Recognition of the Era KH domain by a nanobody

Where a helix lies beside β-strands, a protein presents both side chains and backbone groups, and a binder must repay the cost of removing water from each. This was the problem posed by the KH type-2 domain of the GTPase Era from Tropheryma whipplei.

Target sequence: LEQEIPHSLLVEVEEILTDSNRVFIHANLYVERNSQKMIVLGKGGRTIKNISITSRLAIESFLGKKVYLRLIVKVVK

Starting nanobody: QLQLVESGGGLVQAGGSMRLSCAASRNISNIVTGWHRQAPGKQRELVAKIIVGAAFYADSVKGRFTISRDNTKNTVYLQMNSLKVEDTAVYYCAALEIIPGPVYWGQGTQVTVSS

Co-folded model of the target and the binder:
Amino acid sequence: LEQEIPHSLLVEVEEILTDSNRVFIHANLYVERNSQKMIVLGKGGRTIKNISITSRLAIESFLGKKVYLRLIVKVVK
Amino acid sequence: QLQLVESGGGLVQAGGSMRLSCAASRNISNIVTGWHRQAPGKQRELVAKIIVGAAFYADSVKGRFTISRDNTKNTVYLQMNSLKVEDTAVYYCAALEIIPGPVYWGQGTQVTVSS
């Protein structure tokens, strides 16, 4: 996890779709407060973009398949 | 930190079955987990992976091995059926968080398949 992200961050995978060569993953990142969401997004979306790229590459390496990763940051109601 | 502890290995006759367990120190419902193995004199190879109900297998074990997990026990299982002598190896549990972190490895459990 990034240094500034709180311990309350929850990852929930909404959907996985697979074919012979690819894995599509849609996951939500839940935070407790809007201020935490802004931290996870970062200025201009830079932080969430870096998280997405790093996560996609790591999962690709671990699975041995091309991965498309969609991350959405949400605040828990 | 995520700690992984494998168990369930041992000696089994060819054609037999064995179930390996990997206990995690915290919730694993939304992380990628899997099993690797290393036979004597060979490189470590992937056996099976699971992410949220989607499972992937090496060709050499398809139809014989099944990966599953119990989120209430934070445990990943590898059910191995129709075991062959070639399946003899140290089996390692591995885990990767979807949000990037290191790959976590267990210490391994020996599986020996005798003819």
């Amino acid at each position: 996890l990034e240094q500034e992200i709180p311990h309350s961050l929850l990852v929930e995978v909404e959907e996985i779709l697979t074919d012979s060569n690819r894995v599509f993953i849609h996951a939500n990142l839940y935070v407790e407060r809007n201020s935490q969401k802004m931290i996870v997004l970062g200025k201009g979306g830079r932080t969430i973009k870096n998280i997405s790229i790093t996560s996609r590459l790591a999962i690709e390496s671990f699975l041995g398949k091309k991965v498309y990763l969609r991350l959405i940051v949400k605040v828990v109601k | 930190q995520l700690q992984l502890v494998e168990s369930g290995g041992g000696l089994v006759q060819a054609g037999g079955s064995m179930r390996l367990s990997c206990a995690a120190s915290r919730n694993i419902s939304n992380i990628v987990t899997g099993w690797h193995r290393q036979a004597p004199g060979k490189q470590r190879e992937l056996v099976a992976k699971i992410i949220v109900g989607a499972a992937f297998y090496a060709d050499s074990v398809k139809g014989r091995f099944t990966i599953s997990r119990d989120n209430t026990k934070n445990t990943v299982y590898l059910q191995m059926n129709s075991l062959k002598v070639e399946d003899t190896a140290v089996y390692y549990c591995a885990a990767l968080e979807i949000i990037p972190g290191p790959v976590y490895w267990g210490q391994g459990t020996q599986v020996t398949v005798s003819s």

Residues are numbered sequentially along each chain, not by an antibody scheme. All structures, and all judgments of whether binding grew, weakened or held, were computed rather than measured. Each candidate was made from and compared with the working design, the best so far. The starting nanobody had no reliably predicted binding position.

1. Asn30Glu in CDR1 and Val52Tyr in CDR2 replaced binder residues with no established target partners. In this variant, predicted recognition was poorer than in the working design. The candidate could not be placed reliably either, so no contacts explained why the added charge and bulk fared worse.

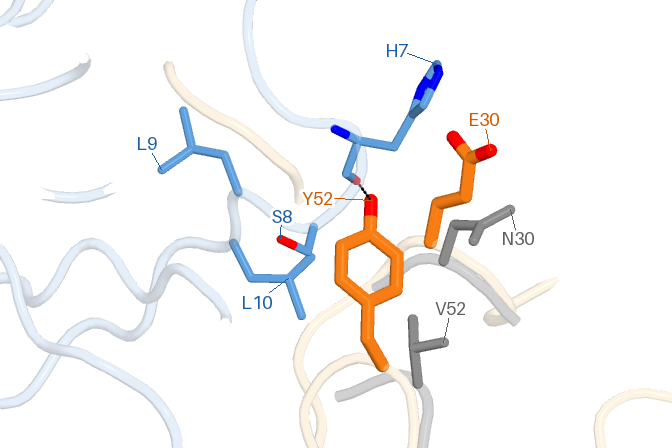
Asn30Glu and Val52Tyr near target His7 to Leu10, with the old binder laid onto the new pose, old side chains gray, new ones orange and target residues blue. Throughout, dashed lines are the polar contacts of just the one model drawn; the discussion ignores those that don't recur across predictions.

2. Asn30Val and Val32Phe made CDR1 more hydrophobic at two positions whose contacts were unknown. Under these substitutions, computed affinity moved downward, and the starting design was kept. The binding position remained uncertain, suggesting that extra nonpolar surface was not sufficient in itself.

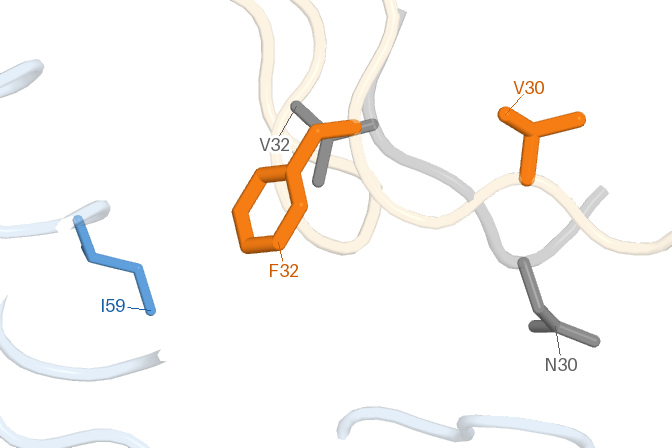
Asn30Val and Val32Phe near target Ile59, with the old binder laid onto the new pose.

3. Val32Ile in CDR1 and Val103Ile in CDR3 each added one carbon to a side chain without assigned contacts. For predicted binding, the pair was highly beneficial, and it entered the working design. A defined complex emerged, with Ile32 against target Ile59 and Phe62, and Ile103 also against Phe62. The longer chains probably fitted this hydrophobic helix face more closely, although their contributions could not be separated.

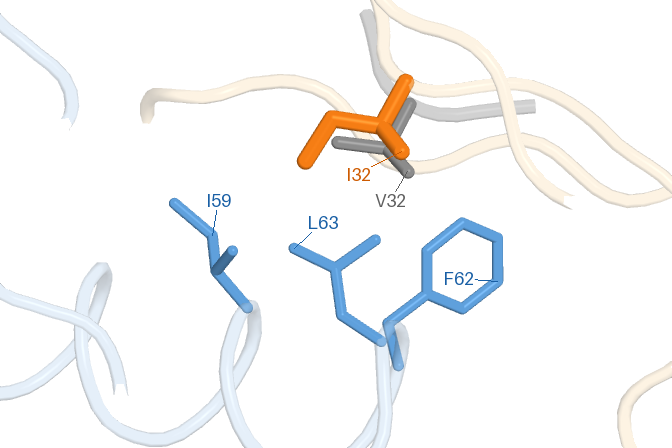
Val32Ile beside target Ile59, Phe62 and Leu63.

4. Asn30Asp was combined with Ile99Val. Asn30 had lain along target Val11, Glu12 and Val13, hydrogen-bonding to the backbone of both valines, while Ile99 had touched target Leu29 and Ile51. The pair was roughly neutral for modelled binding and was not adopted. Asp30, lacking asparagine's side-chain donor, lost its hold on target Val11, whereas Val99 added that residue to its contacts. The effects may have cancelled, or both may have been small.

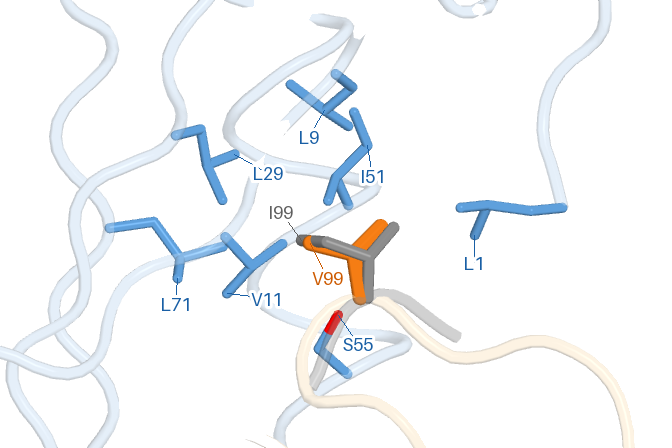
Ile99Val among target Leu9, Val11, Leu29 and Ile51.

5. Phe56Tyr and Ile98His introduced polar groups. Phe56 had rested on target Thr18, Val23 and Lys65; Ile98 had touched target Val11, Val13 and Ile59, with a backbone hydrogen bond to Ser55. Predicted affinity fell sharply relative to the working design. No dependable pose remained, perhaps because a hydroxyl or an imidazole was costly to bury among largely nonpolar neighbours.

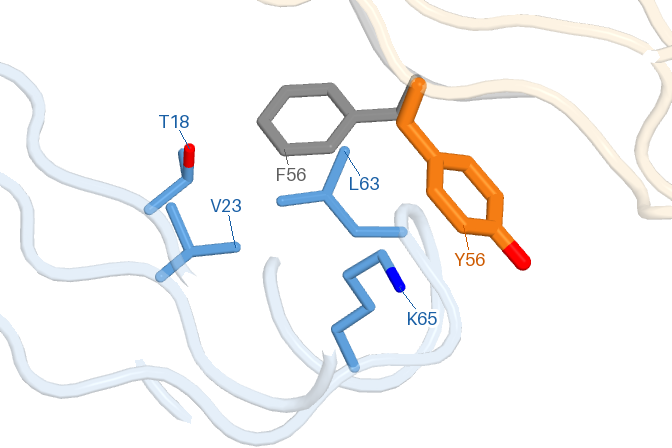
Phe56Tyr laid onto the earlier pose, near target Thr18, Val23, Leu63 and Lys65.

6. Ile98Phe and Ile99Val reshaped adjacent CDR3 residues that together had covered target Val11, Val13, Leu29, Ile51 and Ile59. Computed recognition was far poorer than in the working design. The complex lost its definition. Because Val99 had been tolerated in candidate 4, the broad, rigid ring at position 98 was the likelier cause.

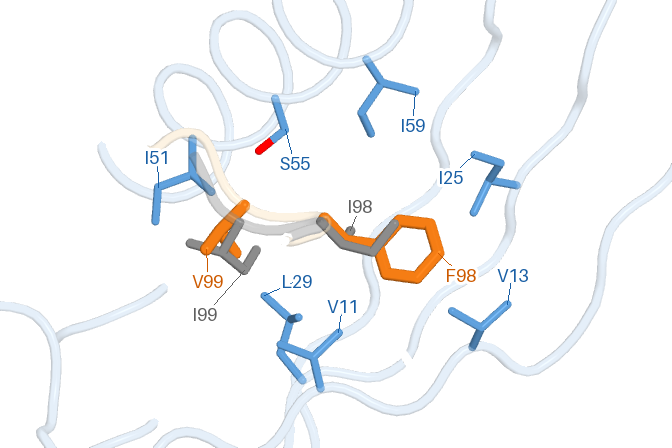
Ile98Phe and Ile99Val laid onto the earlier pose, near target Val11, Val13, Leu29 and Ile59.

7. Val52Leu and Phe56Arg altered CDR2, where Val52 had met target Val13 and Ile16, and Phe56 target Thr18, Val23 and Lys65. Under this pair, expected affinity moved steeply downward. The binder could no longer be positioned with confidence. Arginine plausibly sacrificed the ring's packing while bringing a positive charge close to target Lys65.

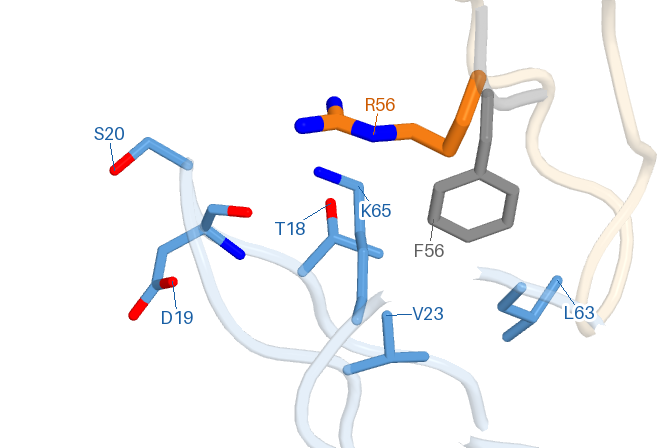
Phe56Arg laid onto the earlier pose, near target Thr18, Asp19, Val23 and Lys65.

8. Ala95Lys was paired with Ile99Val. Ala95 had only grazed target Phe62, and Ile99 had contacted target Leu29 and Ile51. As far as predicted binding went, the combination was strongly detrimental. No settled pose was found. Given the earlier tolerance of Val99, a long, charged lysine probably could not be accommodated in place of alanine's methyl group.

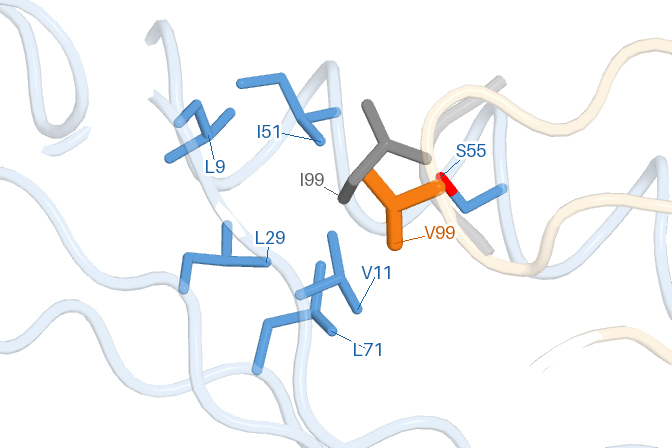
Ile99Val with target Val11, Leu29, Ile51 and Leu71.

9. Val52Leu and Ile99Tyr enlarged two residues, the first previously against target Val13 and Ile16, the second against target Leu29 and Ile51. The pair amounted to an upgrade in modelled binding and was carried forward. Leu52 kept the same partners, but CDR3 rearranged its contacts. Tyr99 lay against target Leu9 and took over from Ile98 the backbone hydrogen bond to target Ser55. Binder Pro100 gained target Ile51, while Ile98 released target Val11 and Val13. Either this arrangement or the larger Leu52 could have supplied the gain. The tolerance of Leu52 also pointed to arginine as the liability in candidate 7.

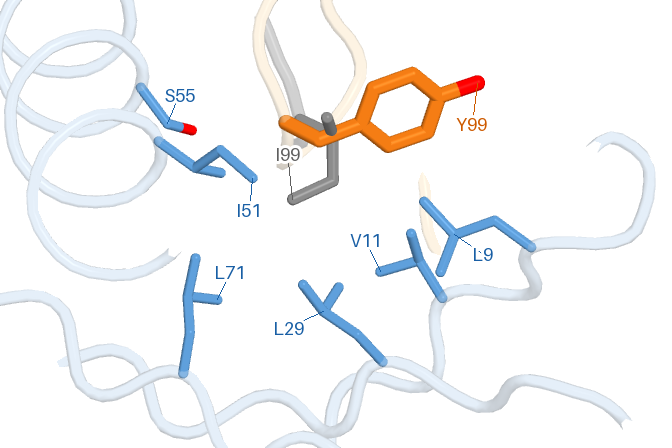
Ile99Tyr among target Leu9, Leu29, Ile51 and Ser55.

10. Tyr99Ile and Gly101Thr replaced the tyrosine that engaged target Leu9 and Ser55 and a glycine with no persistent partner. Relative to the new working design, predicted affinity fell. Ile99 touched target Leu29, Ile51 and Leu71, the Ser55 bond returned to binder Ile98, and Thr101 found no steady contact. Since Leu52 was still present, this suggested that tyrosine mattered, although losing glycine's flexibility may also have hurt.

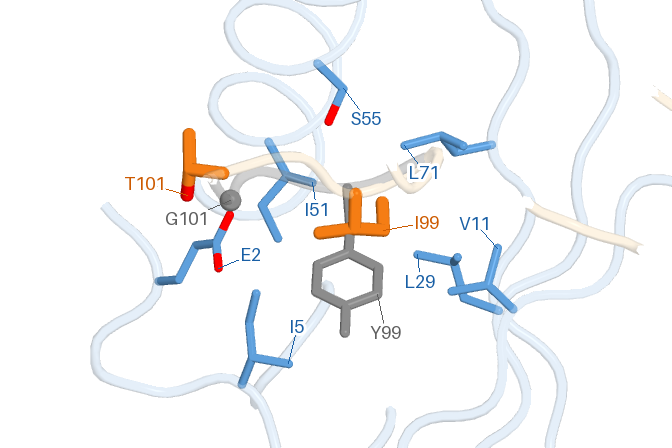
Tyr99Ile and Gly101Thr with target Leu29, Ile51, Ser55 and Leu71.

11. Asn30Asp and Gly101Thr changed the amide bonded to target Val11 and Val13 and the same unengaged glycine. In this variant, modelled recognition was much poorer. Asp30 again lost Val11. Thr101 reached target Ser55 and Ala58, Ile32 gained target Leu63, and Ile98 regained target Val11 and took the Ser55 bond from Tyr99. Meanwhile binder Leu96 left target Ala58, and binder Lys49 lost its hydrogen bond to the backbone of target Phe62. The new contacts apparently displaced more valuable ones.

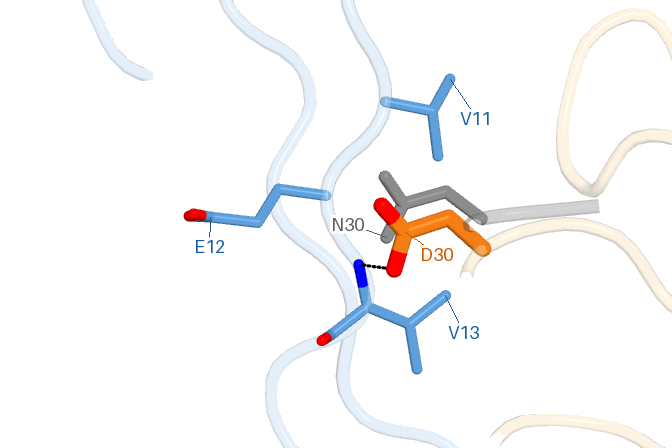
Asn30Asp beside target Val11, Glu12 and Val13.

12. Leu96Asn and Ile98Met altered residues facing the target helix, where Leu96 had covered Ala58, Ile59 and Phe62, and Ile98 had touched Ile59. Computed affinity moved far downward, and no reliable complex was obtained. An amide would be poorly suited to this nonpolar patch, and flexible methionine may have packed less firmly than isoleucine.

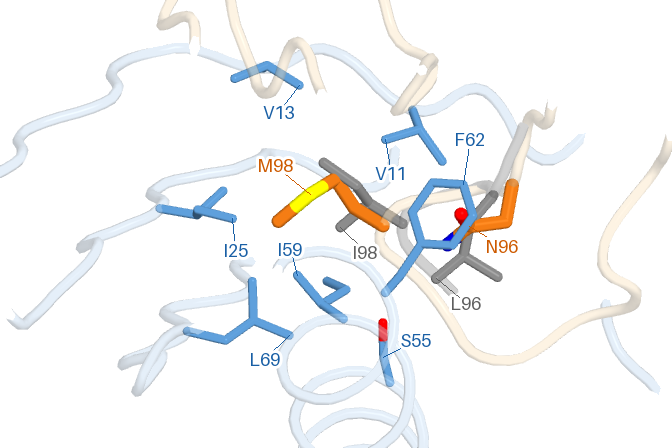
Leu96Asn and Ile98Met laid onto the earlier pose, near target Ser55, Ile59 and Phe62.

13. Pro100Trp and Ile103Gln replaced a proline seated on target Ile51, Thr54 and Ser55 and an isoleucine against target Phe62. For expected binding, the pair was severely detrimental. The pose became uncertain. Tryptophan may have crowded the helix or altered the loop's shape, and glutamine may have weakened the hydrophobic enclosure of Phe62.

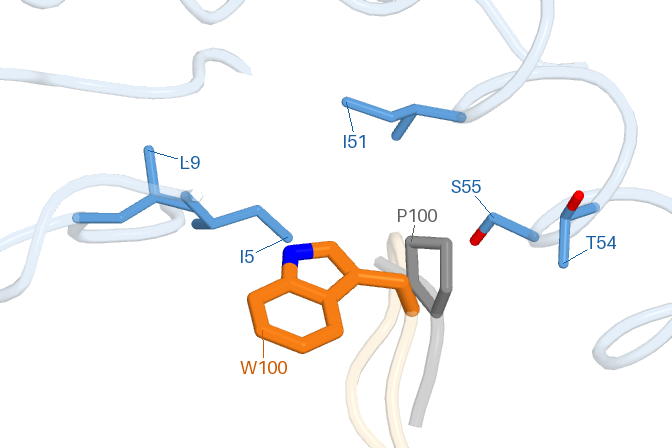
Pro100Trp laid onto the earlier pose, near target Ile51, Thr54 and Ser55.

14. Asn30Asp and Tyr99Ile changed the residues that held target Val11 to Val13 and target Leu9 and Ser55, respectively. The result was a large downgrade in predicted binding, with no trustworthy pose. Weakening both contacts at once may have been responsible. Asp30 had been tolerated in candidate 4, however, so its cost seemed to depend on the rest of the binder.

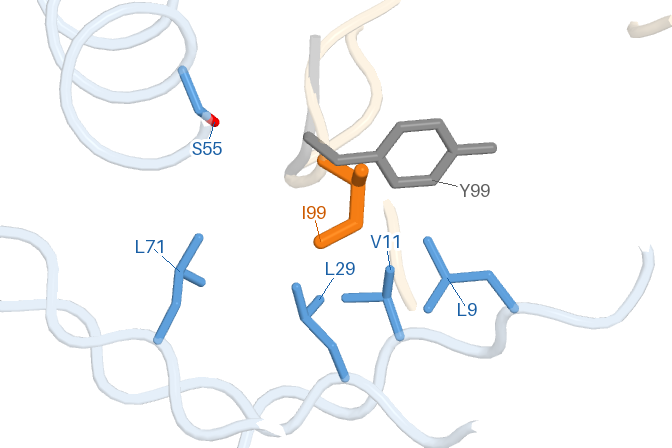
Tyr99Ile laid onto the earlier pose, near target Leu9, Val11, Leu29 and Ser55.

15. Lys49Met and Phe56Trp modified CDR2. Lys49 had lain against target Phe62 and Leu63 and bonded to the Phe62 backbone; Phe56 had touched target Thr18, Val23, Leu63 and Lys65. Modelled affinity fell greatly. Met49 retained only Leu63, and Trp56 only Lys65. Binder His36 took up a bond to the Phe62 backbone and Ile98 regained target Val11 and Ser55, but Asn30 and Leu52 lost packing along the target strand. Methionine could not replace lysine's hydrogen bond, and the larger ring probably fitted less well.

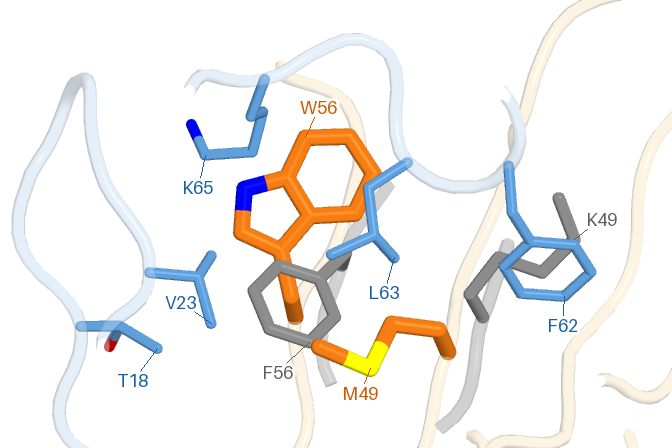
Lys49Met and Phe56Trp with target Thr18, Val23, Phe62, Leu63 and Lys65.

16. Phe56Leu and Ile98Arg replaced the ring lying on target Thr18, Val23, Leu63 and Lys65 and the isoleucine against target Ile59. Predicted recognition was far poorer than in the working design, and the binder lacked a credible placement. A charge beside the hydrophobic helix face was a likely penalty, possibly compounded by leucine's smaller surface.

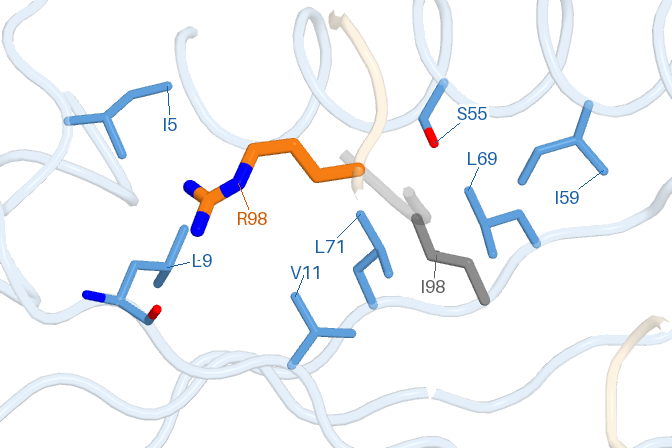
Ile98Arg laid onto the earlier pose, near target Leu9, Val11, Ser55 and Ile59.

The best design was candidate 9, carrying Val32Ile, Val52Leu, Ile99Tyr and Val103Ile. Its predicted binding was far better than that of the starting nanobody, and its interface was modelled with confidence.

Final sequence: QLQLVESGGGLVQAGGSMRLSCAASRNISNIITGWHRQAPGKQRELVAKIILGAAFYADSVKGRFTISRDNTKNTVYLQMNSLKVEDTAVYYCAALEIYPGPIYWGQGTQVTVSS

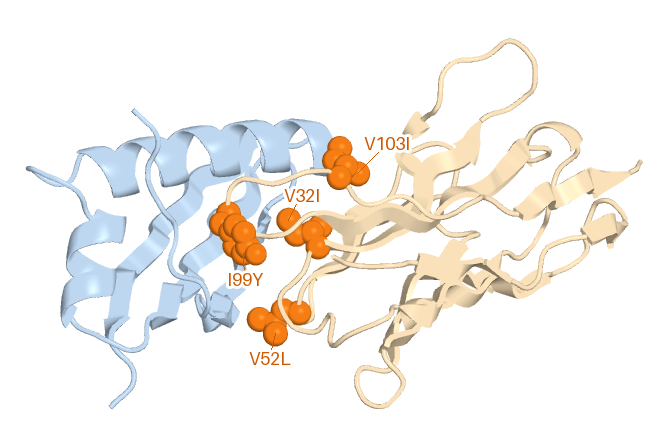
The whole final complex, with the target pale blue, the binder pale orange and side chains that differ from the start as orange spheres.

The predictions favored aliphatic side chains against the target helix around Ile59 and Phe62, supplied by binder Ile32, Leu96, Ile98 and Ile103, with compact Pro100 farther along the helix and a small residue at position 95. On the target strands they favored binder Leu52 against Val13 and Ile16, and binder Phe56 against Thr18 and Val23. Binder Tyr99 added an aromatic contact with target Leu9. Hydrogen bonds complemented this packing, joining binder Asn30 and Lys49 to the target backbone and the Tyr99 backbone to target Ser55.

The predictions disfavored candidates with polar or charged side chains at binder positions 95, 96, 98 or 103, large rings at 98 or 100, threonine at 101, or any tested replacement of Phe56. Because substitutions came in pairs, these individual preferences remain inferences. Overall, the models rewarded closely fitted nonpolar side chains with the hydrogen bonds preserved, rather than bulk or hydrophobicity alone.